# Fitting an antibody to a monooxygenase

Our target was a monooxygenase from Bacillota, possibly a single domain of it: MNKGTAEGEKQMTVAEAIREYVNETEGLEFYEQEPEKGLGILVKGDNSYMETIMNLTKYFDDHNVDDVNMELEGMYVECQGDDTIVYFPELEAQL

Our starting binder was an antibody Fv, with heavy and light variable domains: VH: QVQLVQSGAEVKKPGASVKVSCKASGYTFTDYGIHWVRQAPGQGLEWMGYIFPGNGVAKYNEKFKGKATMTSDTSASTAYMELSSLRSDDTAVYYCAREFTGLSSGFAYWGQGTTVTVSS VL: DIVMTQSPSTLSASVGDRVTITCKASQSVLDLLAWYQQKPGKAPKLLISDASTLQSGVPSRFSGSGSGTEFTLTISSLQPDDFATYFCQQFAGPTKTFGQGTKLEIK

Predicted starting complex, target first:
Amino acid sequence: MNKGTAEGEKQMTVAEAIREYVNETEGLEFYEQEPEKGLGILVKGDNSYMETIMNLTKYFDDHNVDDVNMELEGMYVECQGDDTIVYFPELEAQL
Amino acid sequence: QVQLVQSGAEVKKPGASVKVSCKASGYTFTDYGIHWVRQAPGQGLEWMGYIFPGNGVAKYNEKFKGKATMTSDTSASTAYMELSSLRSDDTAVYYCAREFTGLSSGFAYWGQGTTVTVSS
Amino acid sequence: DIVMTQSPSTLSASVGDRVTITCKASQSVLDLLAWYQQKPGKAPKLLISDASTLQSGVPSRFSGSGSGTEFTLTISSLQPDDFATYFCQQFAGPTKTFGQGTKLEIK
């Protein structure tokens, strides 16, 4: 987590931002079956992976989230039918 | 300017080990992972794994677990890859590389490569 | 692991030709695919990220297209500097596998 504060308010961590975004976004769910793979997100079939990543990046910018690259390194996906599971291996699983 | 500078060529005998270094500059070393890629003579590229200096965690291509050990020294802005129990088929050029960002596909920055030759 | 298969393995072409190299994935990699150029004795150079995003400093005659399991690198009018080996790499799986390469040779 970067120590800088741009607006004088508490900075969200990358993990907090992702969790809040998932909770606010229809078609996204936590994927908790594989906790050793890190924080997992299920992107339901009607949602575009690329739009999800684009919107998440904008969410990071809007909330002045620091350390994005540090925490998202090694991100990967698994396709399950029409759904996509996104793993963030540098982040702790949602439990 | 982002730069990755690797250690020099190595000639080793079977059974020995080698440790290749990759010194980073021009960015905050702890903010990005360092990936390792090998290329045997006349062959294609193989992704070996990465180390993330910010948390010290390495992730490996299963093929190289037990062969490669990836570490870093944040005070020196240097990543290392050690290869153990060298065999002649470990002869290759070994590259370190970094993504442009953690969200985009592709290694934008590469070291110059380190040639490791294993001969009896 | 996700297997990336390039075709052709070797391609002979003349300056000015339009060249197409393909990369097929054993399962969907979405658009998480990079293209590289490599010349003998040098590290690979990133040309295209995320299937179609041209990297800074790369000539506009290079373009990438595709998504899912099939991807294409196109050179619209081949120049002498373009004779090299080209690799794709997928970033969808945990193991970031490369294609086997396509060697582009002068005819």

Numbering runs sequentially along each chain rather than by an antibody scheme. The heavy chain faced a helical stretch of the target carrying Asn69, Met70, Leu72 and Glu73, with loop residue Glu90 nearby. The light chain met the target's Tyr49 and Met50, and a strand carrying Tyr76, Val77 and Cys79.

All structures and binding outcomes here were computed, and none was measured.

## Heavy Asn55Thr

We began in CDR-H2, where heavy Asn55 only grazed target Glu90. All told, the Asn55Thr variant was predicted to bind about as well as the start. Threonine made no lasting contact, suggesting that the original touch mattered little, and asparagine stayed.

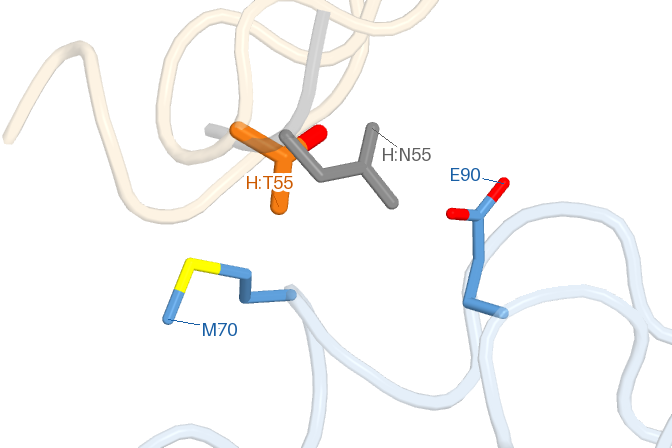
Heavy Asn55Thr near target Met70 and Glu90, with the old side chain gray, the new one orange and target residues blue. In every panel, a dashed line is a polar contact in that particular model; some don't hold up in repeat predictions, and the text doesn't count them.

## Heavy Glu99Leu

In CDR-H3, heavy Glu99 sat close to another negative charge, target Glu73. The prediction for Glu99Leu, in summary, was an improvement. Leucine hardly touched that glutamate, so the gain probably came from removing repulsion. This became the best design so far.

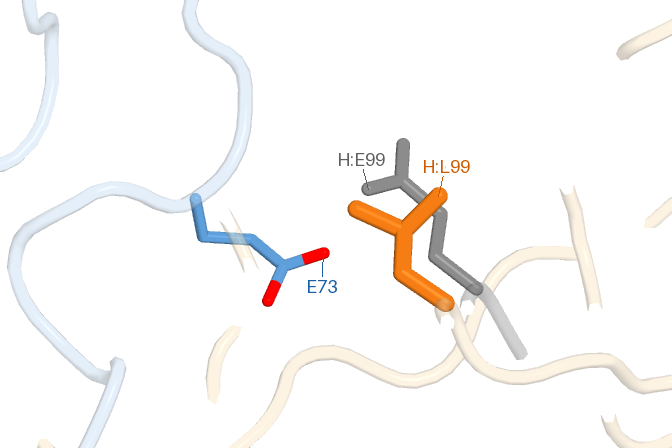
Heavy Glu99Leu beside target Glu73.

## Heavy Gly33Lys

Heavy Gly33, in CDR-H1, hydrogen-bonded through its backbone to target Glu73. On a quick reading of the prediction, Gly33Lys seemed to hurt binding badly. Lysine kept that bond and added contacts, including a salt bridge to target Glu90, but heavy Phe52 lost its packing against target Glu73. Crowding may have outweighed the additions, and glycine stayed.

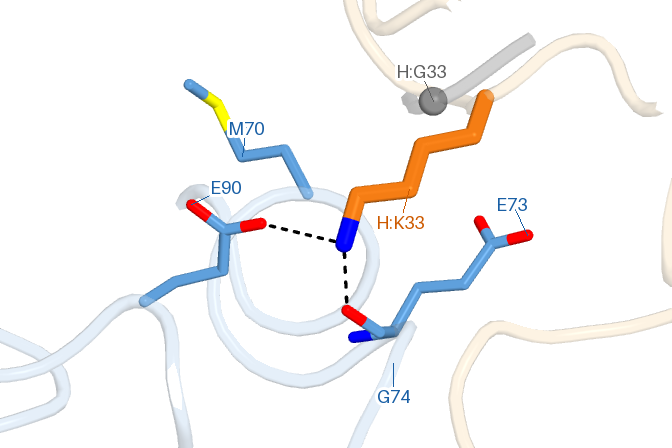
Heavy Gly33Lys among target Met70, Glu73, Gly74 and Glu90.

## Heavy Leu99Val/light Pro94Ser

Heavy Leu99 brushed target Glu73, while light Pro94, in CDR-L3, rested against target Tyr76. Changing them to valine and serine was expected to leave binding much as it was. Both contacts persisted, suggesting some tolerance at these positions, but neither mutation was carried forward.

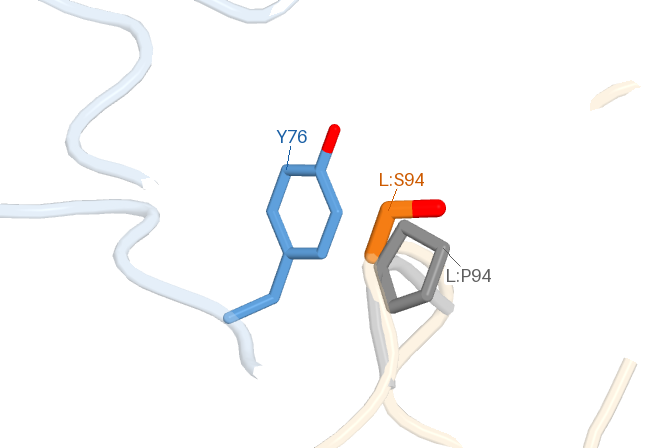
Light Pro94Ser beside target Tyr76.

## Heavy Gly33Phe/Tyr50Phe

This step put phenylalanine at heavy Gly33, the backbone partner of target Glu73, and at heavy Tyr50 in CDR-H2, which lay against target Glu73 and Gly74 and hydrogen-bonded to Glu90. With both mutations, the modelled complex was less stable, and they were dropped.

Heavy Phe33 packed against target Met70, Glu73 and Gly74 without the backbone bond, while heavy Phe50 made no consistent contact. Heavy Phe52 again lost target Glu73. That fits crowding at position 33, though the pair cannot be separated.

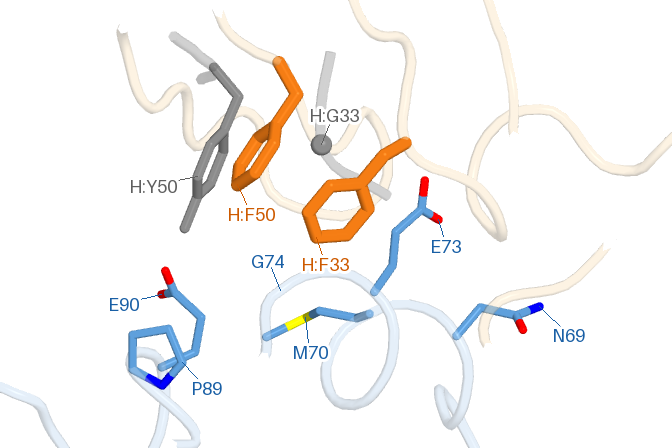
Heavy Gly33Phe/Tyr50Phe with target Met70, Glu73, Gly74, Glu90 and their neighbors.

## Heavy His35Arg/light Lys96Ser

Heavy His35, in CDR-H1, hydrogen-bonded to target Glu73, and light Lys96, in CDR-L3, to the backbone of target Met75. Overall, the arginine and serine variant was predicted to bind far more weakly and was set aside. Arginine formed a salt bridge with target Glu73, while serine had no steady partner. Arginine's bulk, the lost bond or both could have been responsible.

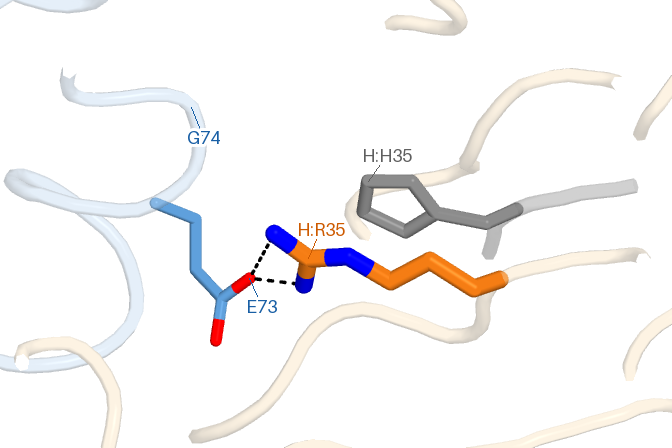
Heavy His35Arg near target Glu73 and Gly74.

## Heavy Tyr50Arg

Next, heavy Tyr50, which touched target Glu73, Gly74 and Glu90, changed alone. In short, Tyr50Arg was computed to be neutral. A salt bridge to target Glu90 replaced the packing and hydrogen bond, apparently an even trade. Tyrosine stayed.

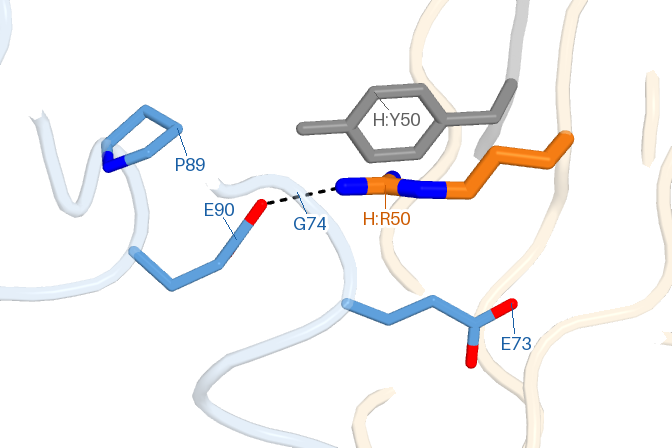
Heavy Tyr50Arg with target Glu73, Gly74, Pro89 and Glu90.

## Heavy Tyr32Gln/Lys59Phe

Heavy Tyr32, in CDR-H1, packed against and hydrogen-bonded to target Asn69. Heavy Lys59, in CDR-H2, skimmed target Pro89 and Glu90. At a glance, Tyr32Gln/Lys59Phe seemed to help predicted binding, and both mutations joined the best design so far.

Glutamine only brushed target Asn69 and Glu73, and phenylalanine held no contact. Elsewhere, heavy Asp31 gained a backbone hydrogen bond to target Asn69 and light Ser28 met target Cys79, while other contacts disappeared. These shifts do not clearly explain the gain, and we cannot credit either mutation alone.

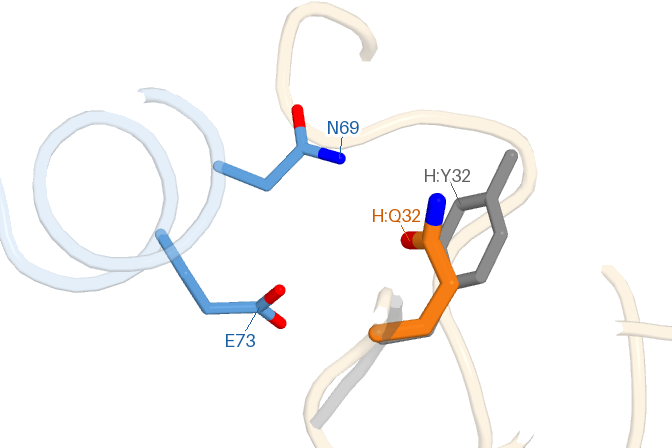
Heavy Tyr32Gln near target Asn69 and Glu73, with the two binders superimposed.

## Heavy Gly33Asn

This step returned to heavy Gly33 and its backbone bond to target Glu73. Gly33Asn was expected to weaken binding greatly and was not kept. The antibody could not be placed reliably, leaving no contacts to interpret. Alongside lysine and phenylalanine, this suggested little room for a side chain.

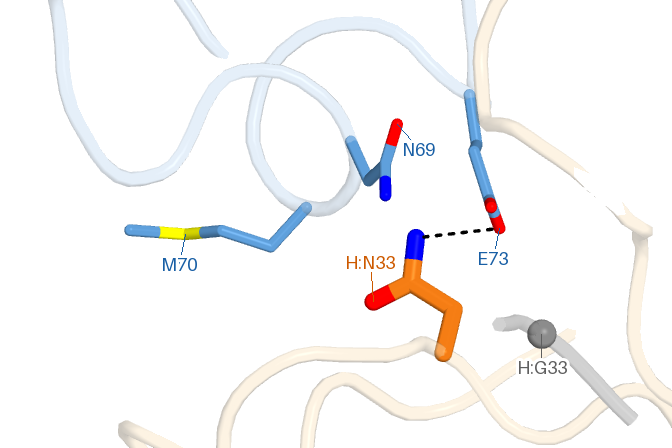
Heavy Gly33Asn with target Asn69, Met70 and Glu73.

## Heavy Asp31Thr/Leu99Asp

Heavy Asp31, in CDR-H1, bonded through its backbone to target Asn69, and heavy Leu99 lightly touched target Glu73. Once the binder acquired Asp31Thr/Leu99Asp, the complex was predicted to be much less stable, and the pair was discarded. No dependable arrangement emerged. Aspartate plausibly restored the repulsion at position 99, although threonine may have contributed.

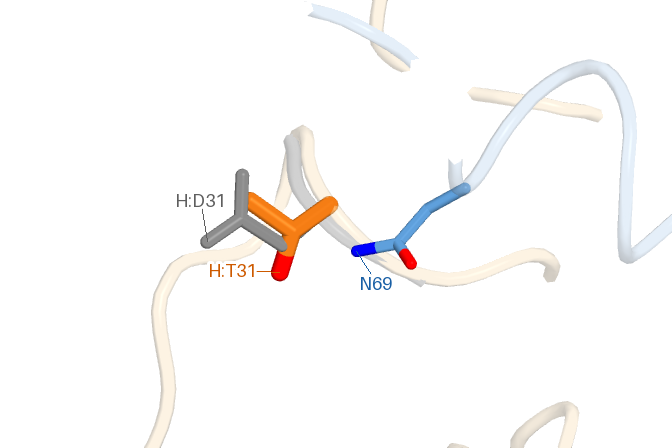
Heavy Asp31Thr near target Asn69, with the two binders superimposed.

## Light Ala92Tyr

Over in CDR-L3, light Ala92 shared a backbone-to-backbone hydrogen bond with target Val77. All told, the Ala92Tyr variant was predicted to bind far more weakly, so alanine stayed. The variant's placement was uncertain, but two backbones that close may leave little space for a ring.

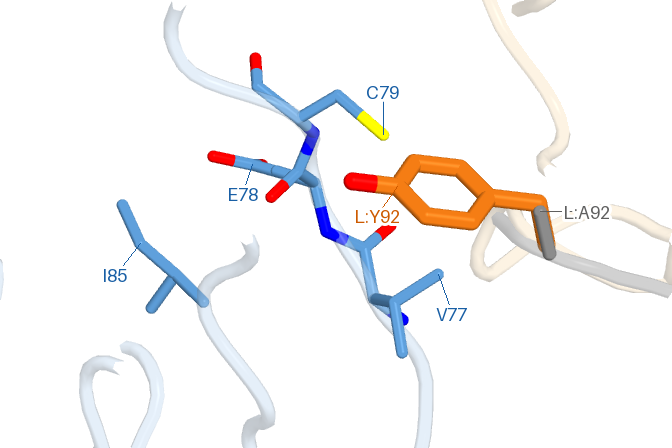
Light Ala92Tyr near target Val77, Glu78, Cys79 and Ile85, with the two binders superimposed.

## Light Ala92Ile

The same light-chain alanine, paired with target Val77, next became isoleucine. The computed verdict was a large setback, and alanine again remained. There was no trustworthy geometry to inspect, though a branched side chain might also obstruct the backbone pairing.

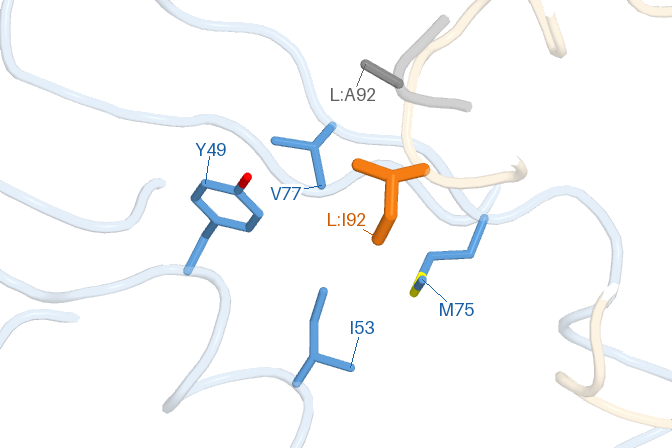
Light Ala92Ile with target Tyr49, Ile53, Met75 and Val77.

## Heavy His35Pro/light Ala92Arg

Here proline replaced heavy His35, which bonded to target Glu73, and arginine replaced light Ala92, which bonded to target Val77. On a quick look, the pair seemed to hurt modelled binding severely, and it was dropped. The binding position was unresolved. Proline cannot supply histidine's hydrogen bond and arginine is bulky, so either could have mattered.

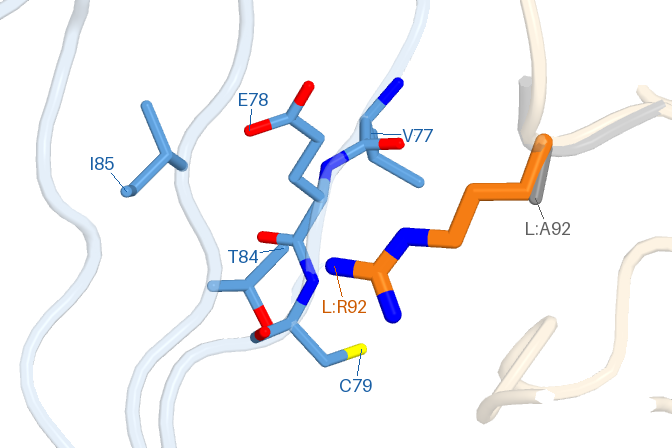
Light Ala92Arg near target Val77, Glu78, Cys79, Thr84 and Ile85, with the two binders superimposed.

## Heavy Ser104Leu/light Ala92Met

Heavy Ser104, in CDR-H3, had no regular target contact, while light Ala92 held its bond to target Val77. Changing them to leucine and methionine was expected to weaken binding sharply, and neither was retained.

Leucine reached target Met50, and methionine kept the backbone bond while packing against target Val77 and Glu78. However, heavy Leu103 lost target Thr57 and Leu72, and light Ser28 lost target Cys79. The added bulk may have been accommodated at the expense of existing packing.

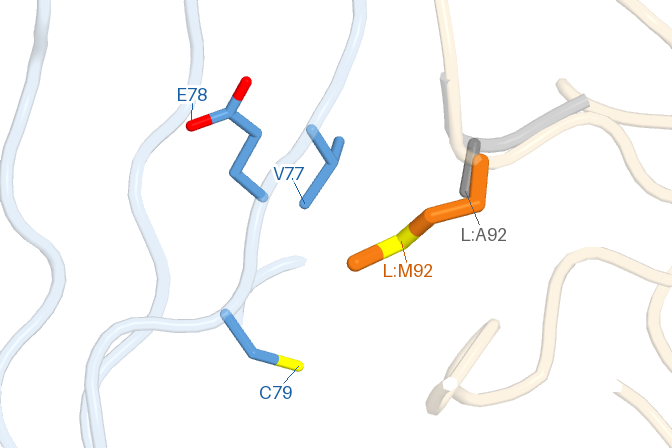
Light Ala92Met beside target Val77, Glu78 and Cys79.

## Heavy Gly102Leu

Heavy Gly102, in CDR-H3, just reached target Leu72. With Gly102Leu, the complex was predicted to be more stable, making this the best design so far. Leucine lay against target Asn69, Leu72 and Glu73, probably filling unused space along the helix. Heavy Val57 also gained packing against target Met70, although heavy Leu103 gave up target Leu72.

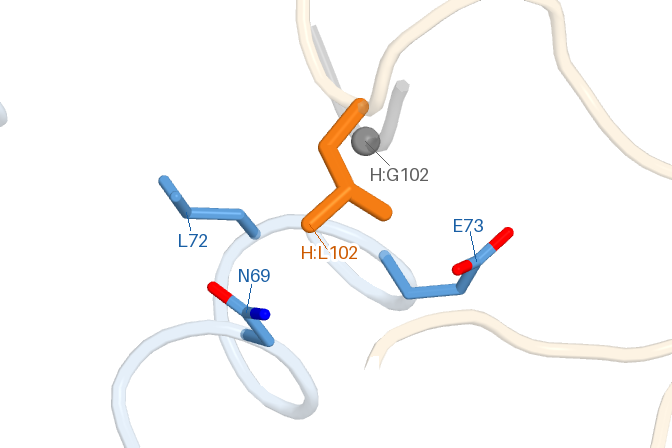
Heavy Gly102Leu with target Asn69, Leu72 and Glu73.

## Heavy Val57Thr

Heavy Val57, in CDR-H2, now rested against target Met70. On balance, the Val57Thr variant was predicted to bind about the same, and valine stayed. Threonine, similar in shape but more polar, only grazed the methionine, suggesting that this contact contributed little.

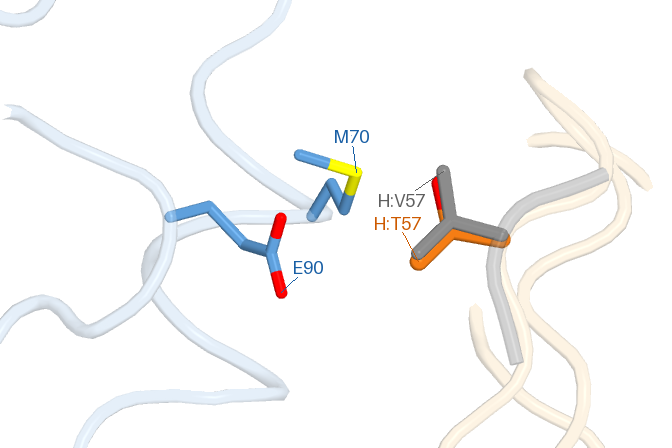
Heavy Val57Thr near target Met70 and Glu90.

## What this target wants from a binder

The best design overall carried heavy Tyr32Gln/Lys59Phe/Glu99Leu/Gly102Leu. Its interface was modelled with confidence, and its predicted binding was far better than the start's.

Its sequence was: VH: QVQLVQSGAEVKKPGASVKVSCKASGYTFTDQGIHWVRQAPGQGLEWMGYIFPGNGVAFYNEKFKGKATMTSDTSASTAYMELSSLRSDDTAVYYCARLFTLLSSGFAYWGQGTTVTVSS VL: DIVMTQSPSTLSASVGDRVTITCKASQSVLDLLAWYQQKPGKAPKLLISDASTLQSGVPSRFSGSGSGTEFTLTISSLQPDDFATYFCQQFAGPTKTFGQGTKLEIK

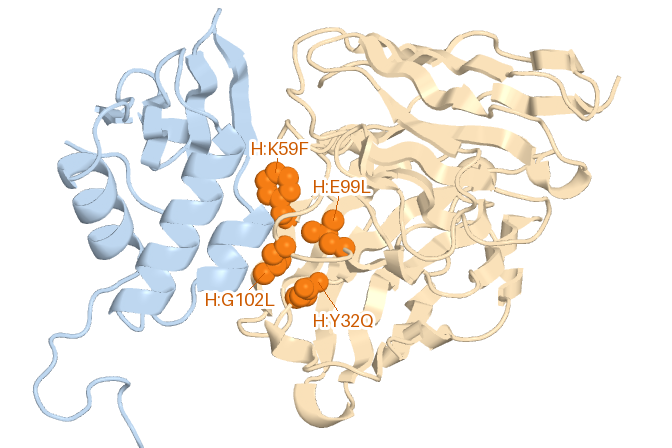
The final complex, with the target pale blue, the binder pale orange and side chains that differ from the start as orange spheres.

Around target Glu73, the predictions favored hydrogen bonds from heavy His35 and the backbone of heavy Gly33, an uncharged leucine or valine at heavy 99, and leucine at heavy 102. Heavy Phe52 added aromatic packing along that helix. Heavy Gln32 and Phe59 were favored as a pair, while heavy 50, 55 and 57 each tolerated a substitution.

On the target strand, they favored a small alanine at light 92, paired with the backbone of target Val77. Around it, light Ser28, Leu30, Leu32 and Pro94 covered target Tyr49, Tyr76 and Cys79.

The predictions argued against a negative charge at heavy 99, larger residues at heavy 33 or light 92, and replacing heavy His35 and light Lys96 together. Even a new salt bridge did not guarantee better predicted binding, so weigh each added contact against what it displaces.